Mutating a helical minibinder against a DUF4287 protein

The target was a bacterial DUF4287 domain-containing protein, possibly just one domain of it, with this sequence: MSSPEEMAQSMRNNMLEKTGKTSEEWQKVVSSLALEKHGQIVKHLKGEYSVTHGFANLIAHDFLNKNDTQELDLIAQQYEKKPELKPIYDAIISALSDLTDIDISPKKAYVSLRRNKQFALIQPSTKTRLDVGINMKDEPTTDRLEASGSFNGMVSHRVRLTDVAQVDDELMGWIKLAYEKA

The starting design was a 65-residue minibinder: SPEEELRELFRELRELIRELIRIRRQLRHAGPDEAAELRVSVWIIRKEIRRVIREIRLFRWLQQN

Predicted starting complex, target first:
């Protein structure tokens, strides 16, 4: 038992024995509560069901991530009126596919790329322009690798893309550098 | 309101940070079995903190743009 992911799976496998309900049964309980925040769910499970802190955390996490699987609808919504940009997004994601610990987290207006922290984001900013924000505070700017400026305070740089051919080794090199430092 | 939503995010962040500190203190004194569960809790809480910080930053950005 060496990684948090492996231990979490062991806890799920032992959920019935340790807590009195299966993981699936707990998901039904939590779904009925209409609670949206991690701390609220944990407090309720500990208080009303006497679930220990570790299991309450895992149950709440699995519930909130389960609802986050609707994030695919968010990506579709971002590109619904900007379909020419979707191939650019897809090319970037495909180029990162060998990095198995990236958390792809779609939001309403952009997709966050995270490891231990956000290292990049992908935003279809206009009908014809996709912006890649990259968090590389020490990297000098170039004509292509711009300071983020007013674009987004959560990243240090921006690269503007209008065509899938611009998803090249230079761009991916910057994104992967930010990934390595996350 | 936007201001109320941002305040709720900061409150959630503070609560998560307090919980992380508490769990790390427990981990320093935990036996092997308890330590394994607490490590999962640390991992989960760190993911939640990162999510909340991300949402705060996005929320502020959207208010400016």
């Amino acid at each position: 038992m060496s990684s948090p992911e492996e231990m979490a799976q062991s806890m799920r496998n032992n959920m019935l024995e340790k807590t009195g309900k299966t993981s699936e049964e707990w998901q039904k309980v939590v779904s009925s509560l209409a609670l949206e925040k991690h701390g609220q769910i944990v407090k309720h499970l500990k208080g009303e069901y006497s679930v220990t802190h570790g299991f309450a955390n895992l149950i709440a996490h699995d519930f909130l991530n389960k609802n986050d699987t609707q994030e695919l609808d968010l990506i579709a919504q971002q590109y619904e009126k900007k379909p020419e940009l979707k191939p650019i997004y897809d090319a970037i994601i495909s180029a990162l596919s060998d990095l198995t610990d990236i958390d792809i987290s779609p939001k309403k207006a952009y997709v966050s790329l995270r490891r231990n922290k956000q290292f990049a984001l992908i935003q279809p900013s206009t009908k014809t322009r996709l912006d890649v924000g990259i968090n590389m505070k020490d990297e000098p700017t170039t004509d292509r690798l711009e300071a983020s400026g007013s674009f987004n305070g959560m990243v240090s740089h921006r690269v503007r893309l209008t065509d899938v051919a611009q998803v090249d080794d230079e761009l991916m090199g910057w994104i992967k550098l930010a990934y390595e430092k996350a | 309101s936007p201001e109320e939503e941002l305040r709720e995010l900061f409150r959630e962040l503070r609560e998560l940070i307090r919980e992380l500190i508490r769990i790390r203190r427990q981990l320093r004194h935990a036996g092997p079995d308890e330590a394994a569960e607490l490590r999962v809790s640390v991992w989960i809480i760190r993911k939640e903190i990162r999510r909340v910080i991300r949402e705060i930053r996005l929320f502020r950005w959207l208010q400016q743009n």

The binder had two helices, and the second supplied most of the interface. Its E37, V40 and W43 lay against the target's N-terminal helix, together covering P4, E5, M7, A8 and M11. Binder S41 hydrogen-bonded to target N57, while binder I44, K47 and E48 met a surface formed by target H38, N57, L58 and H61. From the first helix, E12 formed a salt bridge with target K37, L16 rested on target H38, and E19 hydrogen-bonded to target H53.

However believable, the structures and binding effects described here were all computed and never measured. Each round added mutations to the best design so far, called the reference, and every mutation was in the binder.

Round 1. The starting design received I44V+Q63N. Binder I44 had touched target N57, L58 and H61, whereas Q63 had no lasting partner. Predicted binding was essentially unchanged, and the starting design remained the reference. Valine reached the same target residues, which suggested that isoleucine's extra carbon was dispensable.

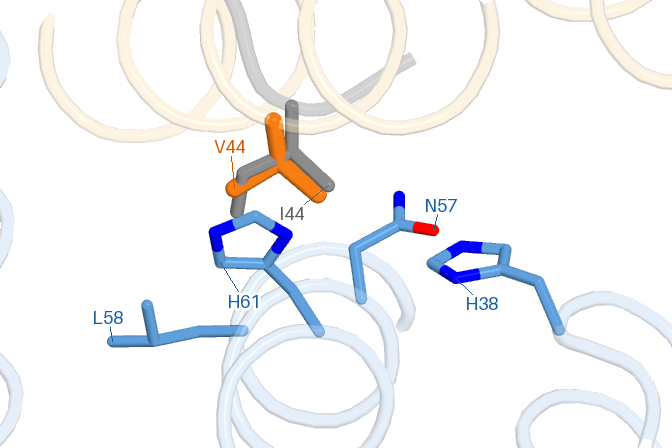
I44V beside target H38, N57, L58 and H61, with the old side chain in gray, the new one in orange and target residues in blue. Here and below, any dashes link polar atoms that lie close in one sampled model; a bond that most other predictions lack is treated as absent in the text.

Round 2. A36I+F59I replaced an alanine that grazed target M7 and a phenylalanine with no steady hold on the target. The variant came out ahead in the prediction and became the reference. The binder shifted, bringing I36 and R39 against target M7, while E12 stopped packing against target K37 and K47 left target H61. A larger nonpolar side chain suits methionine's flexible, greasy surface, so A36I was the likelier cause, although it was not tested alone.

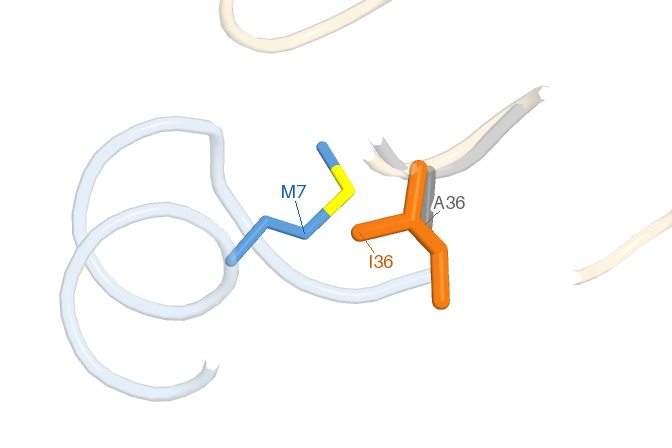
A36I beside target M7, with the old binder laid onto the new pose.

Round 3. Next came E19N+I36L+I44Y+L58G. Binder E19 had hydrogen-bonded to target H53, I36 had covered target M7, and I44 had sat against target N57, L58 and H61. The binder's own L58 had no regular contact. The predicted effect was negative, so the reference stood. The variant could not be placed with confidence, leaving no contacts to interpret. Tyrosine may have crowded the site at 44, or glycine may have loosened the helix, but neither could be singled out.

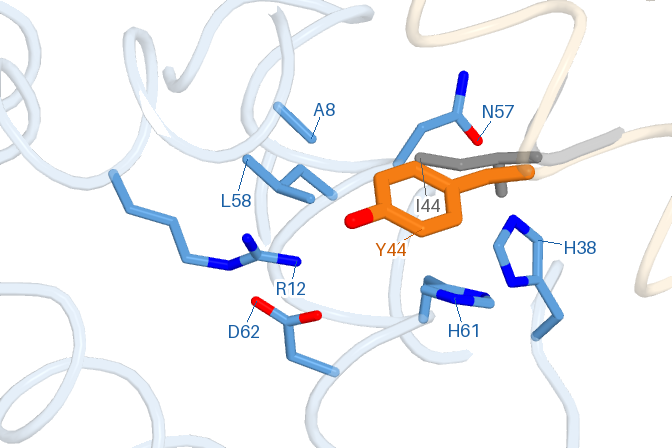
I44Y laid onto the earlier pose, among target residues including H38, N57, L58 and H61.

Round 4. The single mutation I45Y replaced a side chain that only brushed target N57. Predicted binding improved, and the tyrosine was carried forward. It lay against target N57 and hydrogen-bonded to target H53. As the pose shifted, binder E19 let go of that histidine, K47 returned to target H61, and E48 formed hydrogen bonds with target H61 and N65. The credit belonged to this mutation, probably because tyrosine combines a broad ring for packing with a hydroxyl that reaches a polar partner.

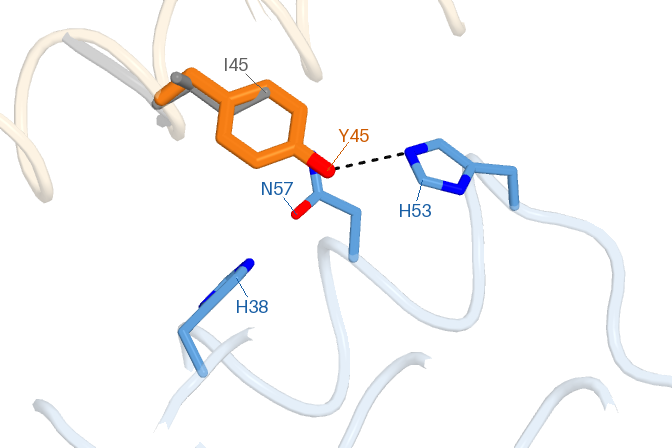
I45Y with target H38, H53 and N57.

Round 5. In P2A+L9K+R60I+Q64S, only the old L9 had any contact, a faint one with target K37. The variant finished about level in the prediction and was not kept. None of the new side chains engaged the target steadily, and the salt bridge to target K37 passed from binder E12 to E8. These peripheral positions appeared tolerant.

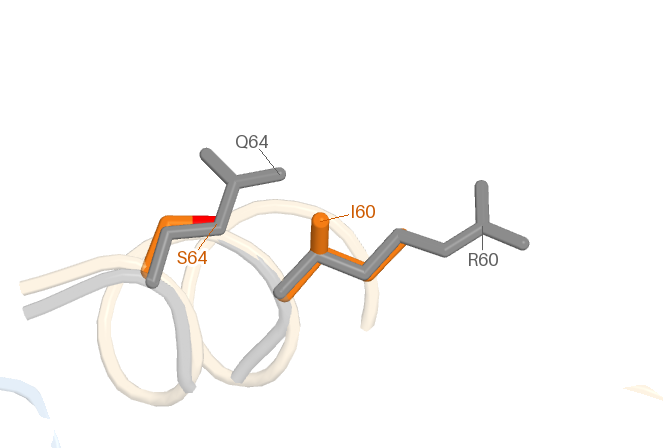
Q64S and R60I, with no target residue near enough to draw.

Round 6. E12L+Y45W+R57Y+N65D altered the glutamate paired with target K37 and the tyrosine that met target H53 and N57. Binder R57 and N65 had no persistent partners. The result was far inferior by the score and was discarded. No reliable pose emerged, so any explanation rested on chemistry alone. Leucine cannot form a salt bridge, and tryptophan is bulkier than tyrosine and lacks its hydroxyl, so either might have contributed.

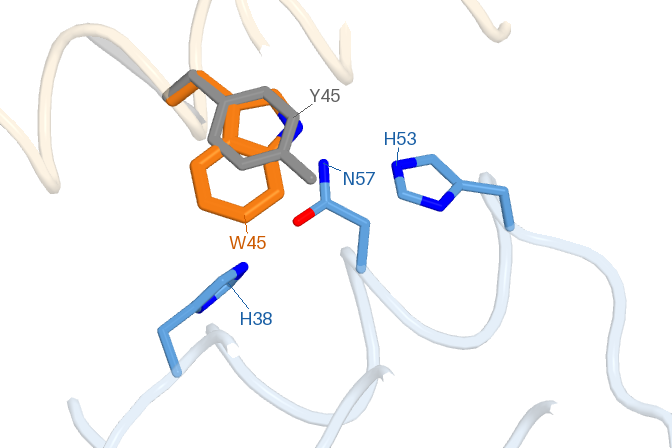
Y45W laid onto the earlier pose, with target H38, H53 and N57.

Round 7. V40M+W43V changed the residues facing the target's N-terminal helix, where V40 had covered target M7, A8 and M11, and W43 had covered target P4 and E5. The pair was expected to hurt binding and was dropped. Methionine kept the partners of position 40, but V43 reached only target P4. Losing the wide indole ring was a plausible cause, though a poorer fit of the longer methionine could not be excluded.

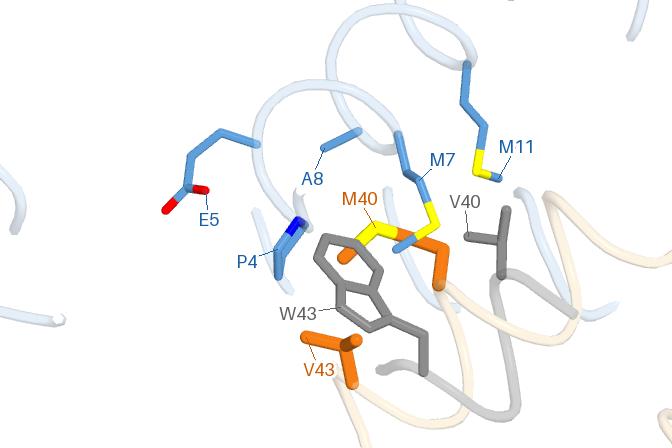
V40M and W43V with target P4, E5, M7, A8 and M11.

Round 8. I44V+L58F again shortened the isoleucine lying on target N57, L58 and H61, this time alongside a change to a binder leucine outside the interface. The predicted effect was positive, and both mutations entered the reference. Binder V44 kept those neighbors, F58 found no steady partner, and R39 gained contact with target M1. The contacts did not clearly explain the gain. Since I44V had made no evident difference in round 1, L58F or the mutations adopted in between may have mattered.

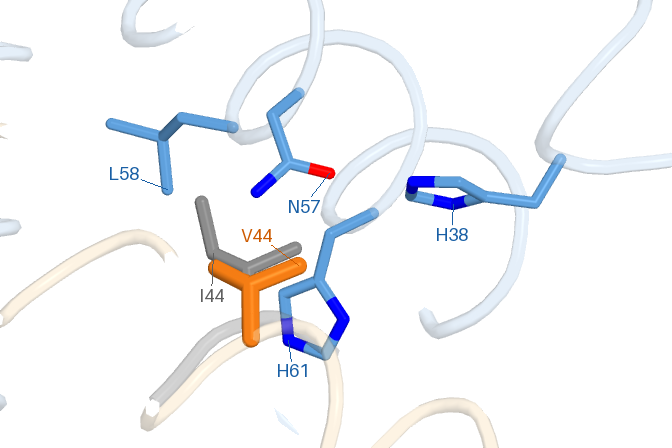
I44V with target H38, N57, L58 and H61.

Round 9. R39Y+Y45R+K47E+R51Q ran along the second helix. Binder R39 had touched target M1 and M7, Y45 target H53 and N57, K47 target H61, and R51 target L64. The variant came out far behind in the prediction, leaving the reference in place. Its position on the target was uncertain. Removing the tyrosine was a natural suspect after round 4, but the charge reversal at 47 and the other changes could have shared the blame.

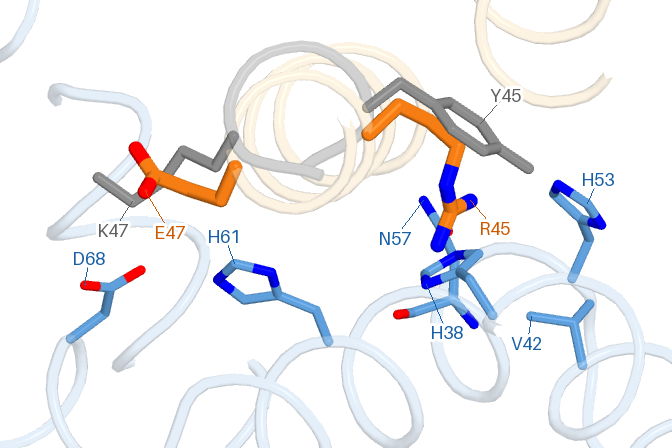
Y45R and K47E laid onto the earlier pose, near target residues including H53, N57, H61 and D68.

Round 10. E8S+E48T exchanged two glutamates for small hydroxyl-bearing residues. Binder E8 had skimmed target K37, and E48 had hydrogen-bonded to target H38, H61 and N65. The variant was superior by the score and took over as the reference. S8 hydrogen-bonded to target K37, while T48 stayed against target H38 without the old hydrogen bonds. Binder E12 also lost a hydrogen bond to the backbone of target H38, and R51 left target L64. Burying a charge means stripping away its water, so the glutamate at 48 may have cost more than its bonds repaid, though the gain could equally have come from S8.

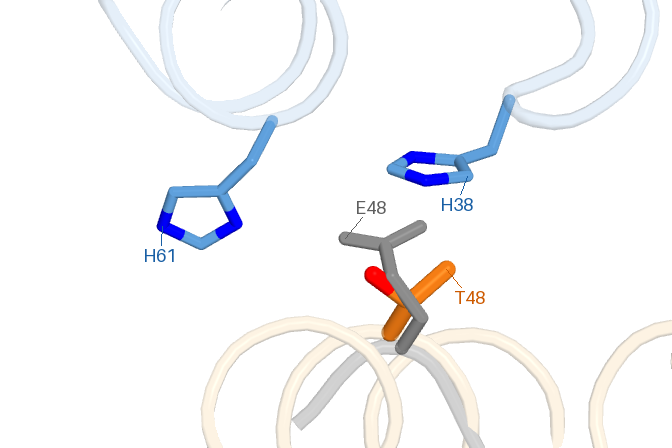
E48T with target H38 and H61.

Round 11. L9K+I53T+E55Q+L62K involved positions with no firm contacts, L9 merely grazing target K37. The set was expected to help binding, and all four mutations were kept. In a shifted pose, binder Q55 brushed target D68 and K62 brushed target T100, while K9 and T53 stayed unengaged. Binder R51 regained target L64, and E12 lost its salt bridge to target K37. Removing a negative charge near target D68 may have eased repulsion, but such light contacts explained little.

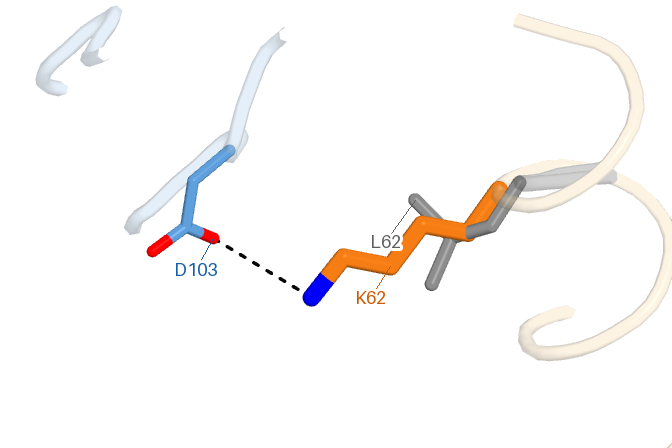
L62K with target D103.

Round 12. L16M+W43S replaced the leucine on target H38 and the tryptophan that by then spanned target P4, E5, A8 and H61. Predicted binding was reduced, and the reference was retained. Binder M16 still met target H38, but S43 touched only target P4. The binder moved, so that its R51 hydrogen-bonded to target N65 and its R11 approached the similarly charged target K37. As in round 7, a small residue at 43 covered less of the target, the probable but unisolated cause.

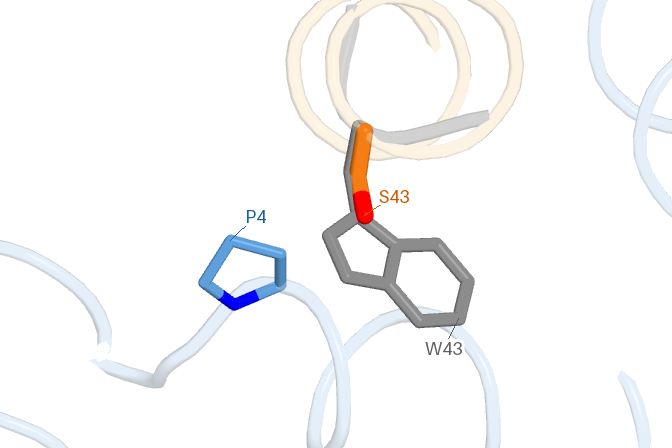
W43S with target P4.

Round 13. In R24Q+T48G+F58R+Q63N, the old T48 had rested on target H38 and Q63 had just reached target T100, while R24 and F58 lacked stable partners. The predicted effect was about neutral, so nothing was adopted. None of the new residues held a contact. Elsewhere, binder Y45 gained target H38, R54 formed a salt bridge with target D68, and R11 neared target K37. Neither T48 nor F58 of the binder seemed essential, though gains may have offset losses.

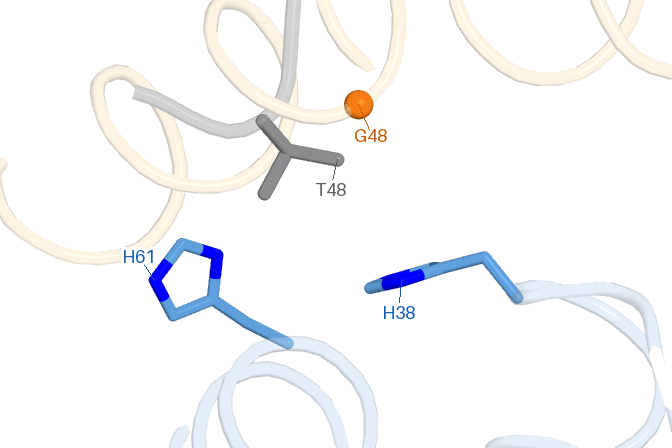
T48G with target H38 and H61.

Round 14. F10Y+H29T changed two residues of the first helix that had no sustained contact with the target. The variant was roughly equal by the score and was set aside. The replacements did not engage the target either, which probably accounted for the result, and binder R11 again sat near target K37.

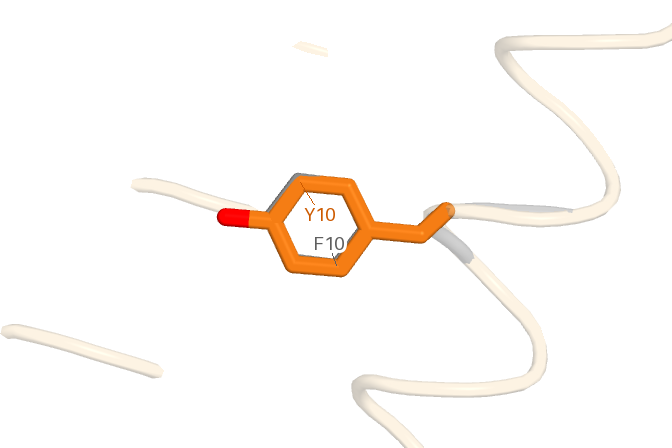
F10Y, with no target residue near enough to draw.

Round 15. S8A+Y45F+K47R+W61K altered a serine hydrogen-bonded to target K37, a tyrosine hydrogen-bonded to target H53 and N57, a lysine on target H61 and a tryptophan on target I104. Predicted binding was greatly reduced, and the variant was rejected. In the altered pose, binder A8 scarcely reached target K37, F45 lay against target H38 and N57 without hydrogen bonds, and K61 had no steady partner. Binder R47 kept target H61 and formed a salt bridge with target E71, as R50 did with target D103. These bridges apparently could not make up for the missing hydroxyls and indole, whose separate costs remained unknown.

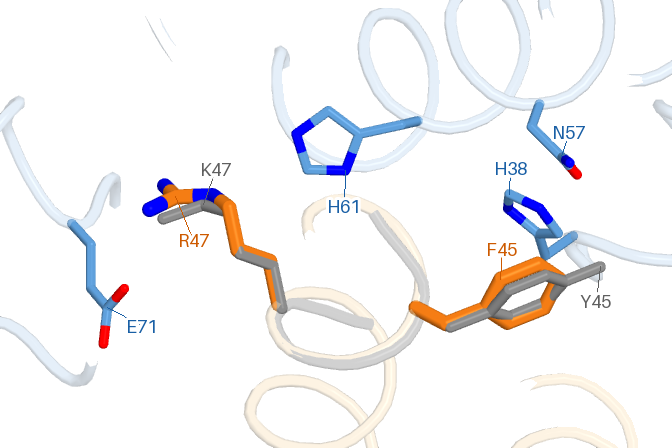
Y45F and K47R with target H38, N57, H61 and E71.

Round 16. H29T+R39A replaced a histidine outside the interface and an arginine lying on target M7. Predicted binding stayed about the same, as did the reference. Alanine still touched target M7, while binder I36 gained target M11 and E37 gained target G54. Arginine's length and charge therefore seemed unnecessary at 39.

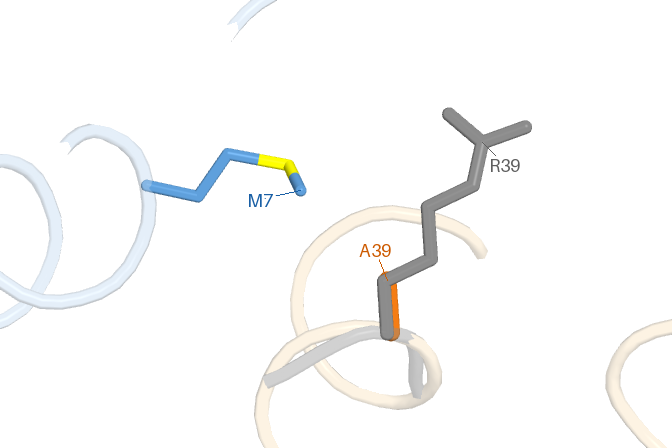
R39A with target M7.

The best design overall was the reference established in round 11, which came out far ahead of the start in the prediction. It carried E8S+L9K+A36I+I44V+I45Y+E48T+I53T+E55Q+L58F+F59I+L62K.

Its sequence was: SPEEELRSKFRELRELIRELIRIRRQLRHAGPDEAIELRVSVWVYRKTIRRVTRQIRFIRWKQQN

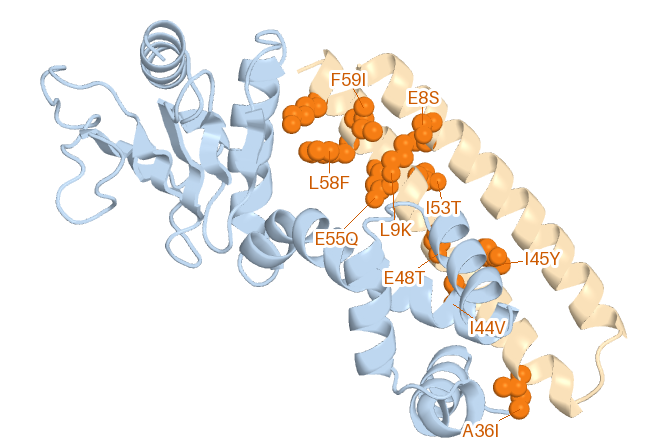
The whole final complex, with the target in pale blue, the binder in pale orange and side chains that differ from the start as orange spheres.

The predictions favored a binder whose second helix carried the interface, with nonpolar side chains covering the target's N-terminal helix. That meant isoleucine at 36 on target M7, valine at 40 on target M7, A8 and M11, and a broad aromatic at 43 across target P4, E5, A8 and H61. Beside this patch, they favored a compact branched residue at 44 and tyrosine at 45, hydrogen-bonded to target H53 and N57. That tyrosine was the only gain traced to a single mutation. Small uncharged residues at 8 and 48, facing target K37 and H38, were favored as a pair. Binder S41 on target N57, R51 on target L64 and D68, and W61 on target I104 extended the modelled interface, though their individual worth was untested.

The changes to avoid, on these predictions, were replacing binder Y45, shrinking W43 and possibly putting a bulky ring at 44, although each was seen only alongside other mutations. Extra salt bridges or hydrogen bonds did not reliably improve predicted binding, and keeping both aromatic side chains in place appeared to matter more.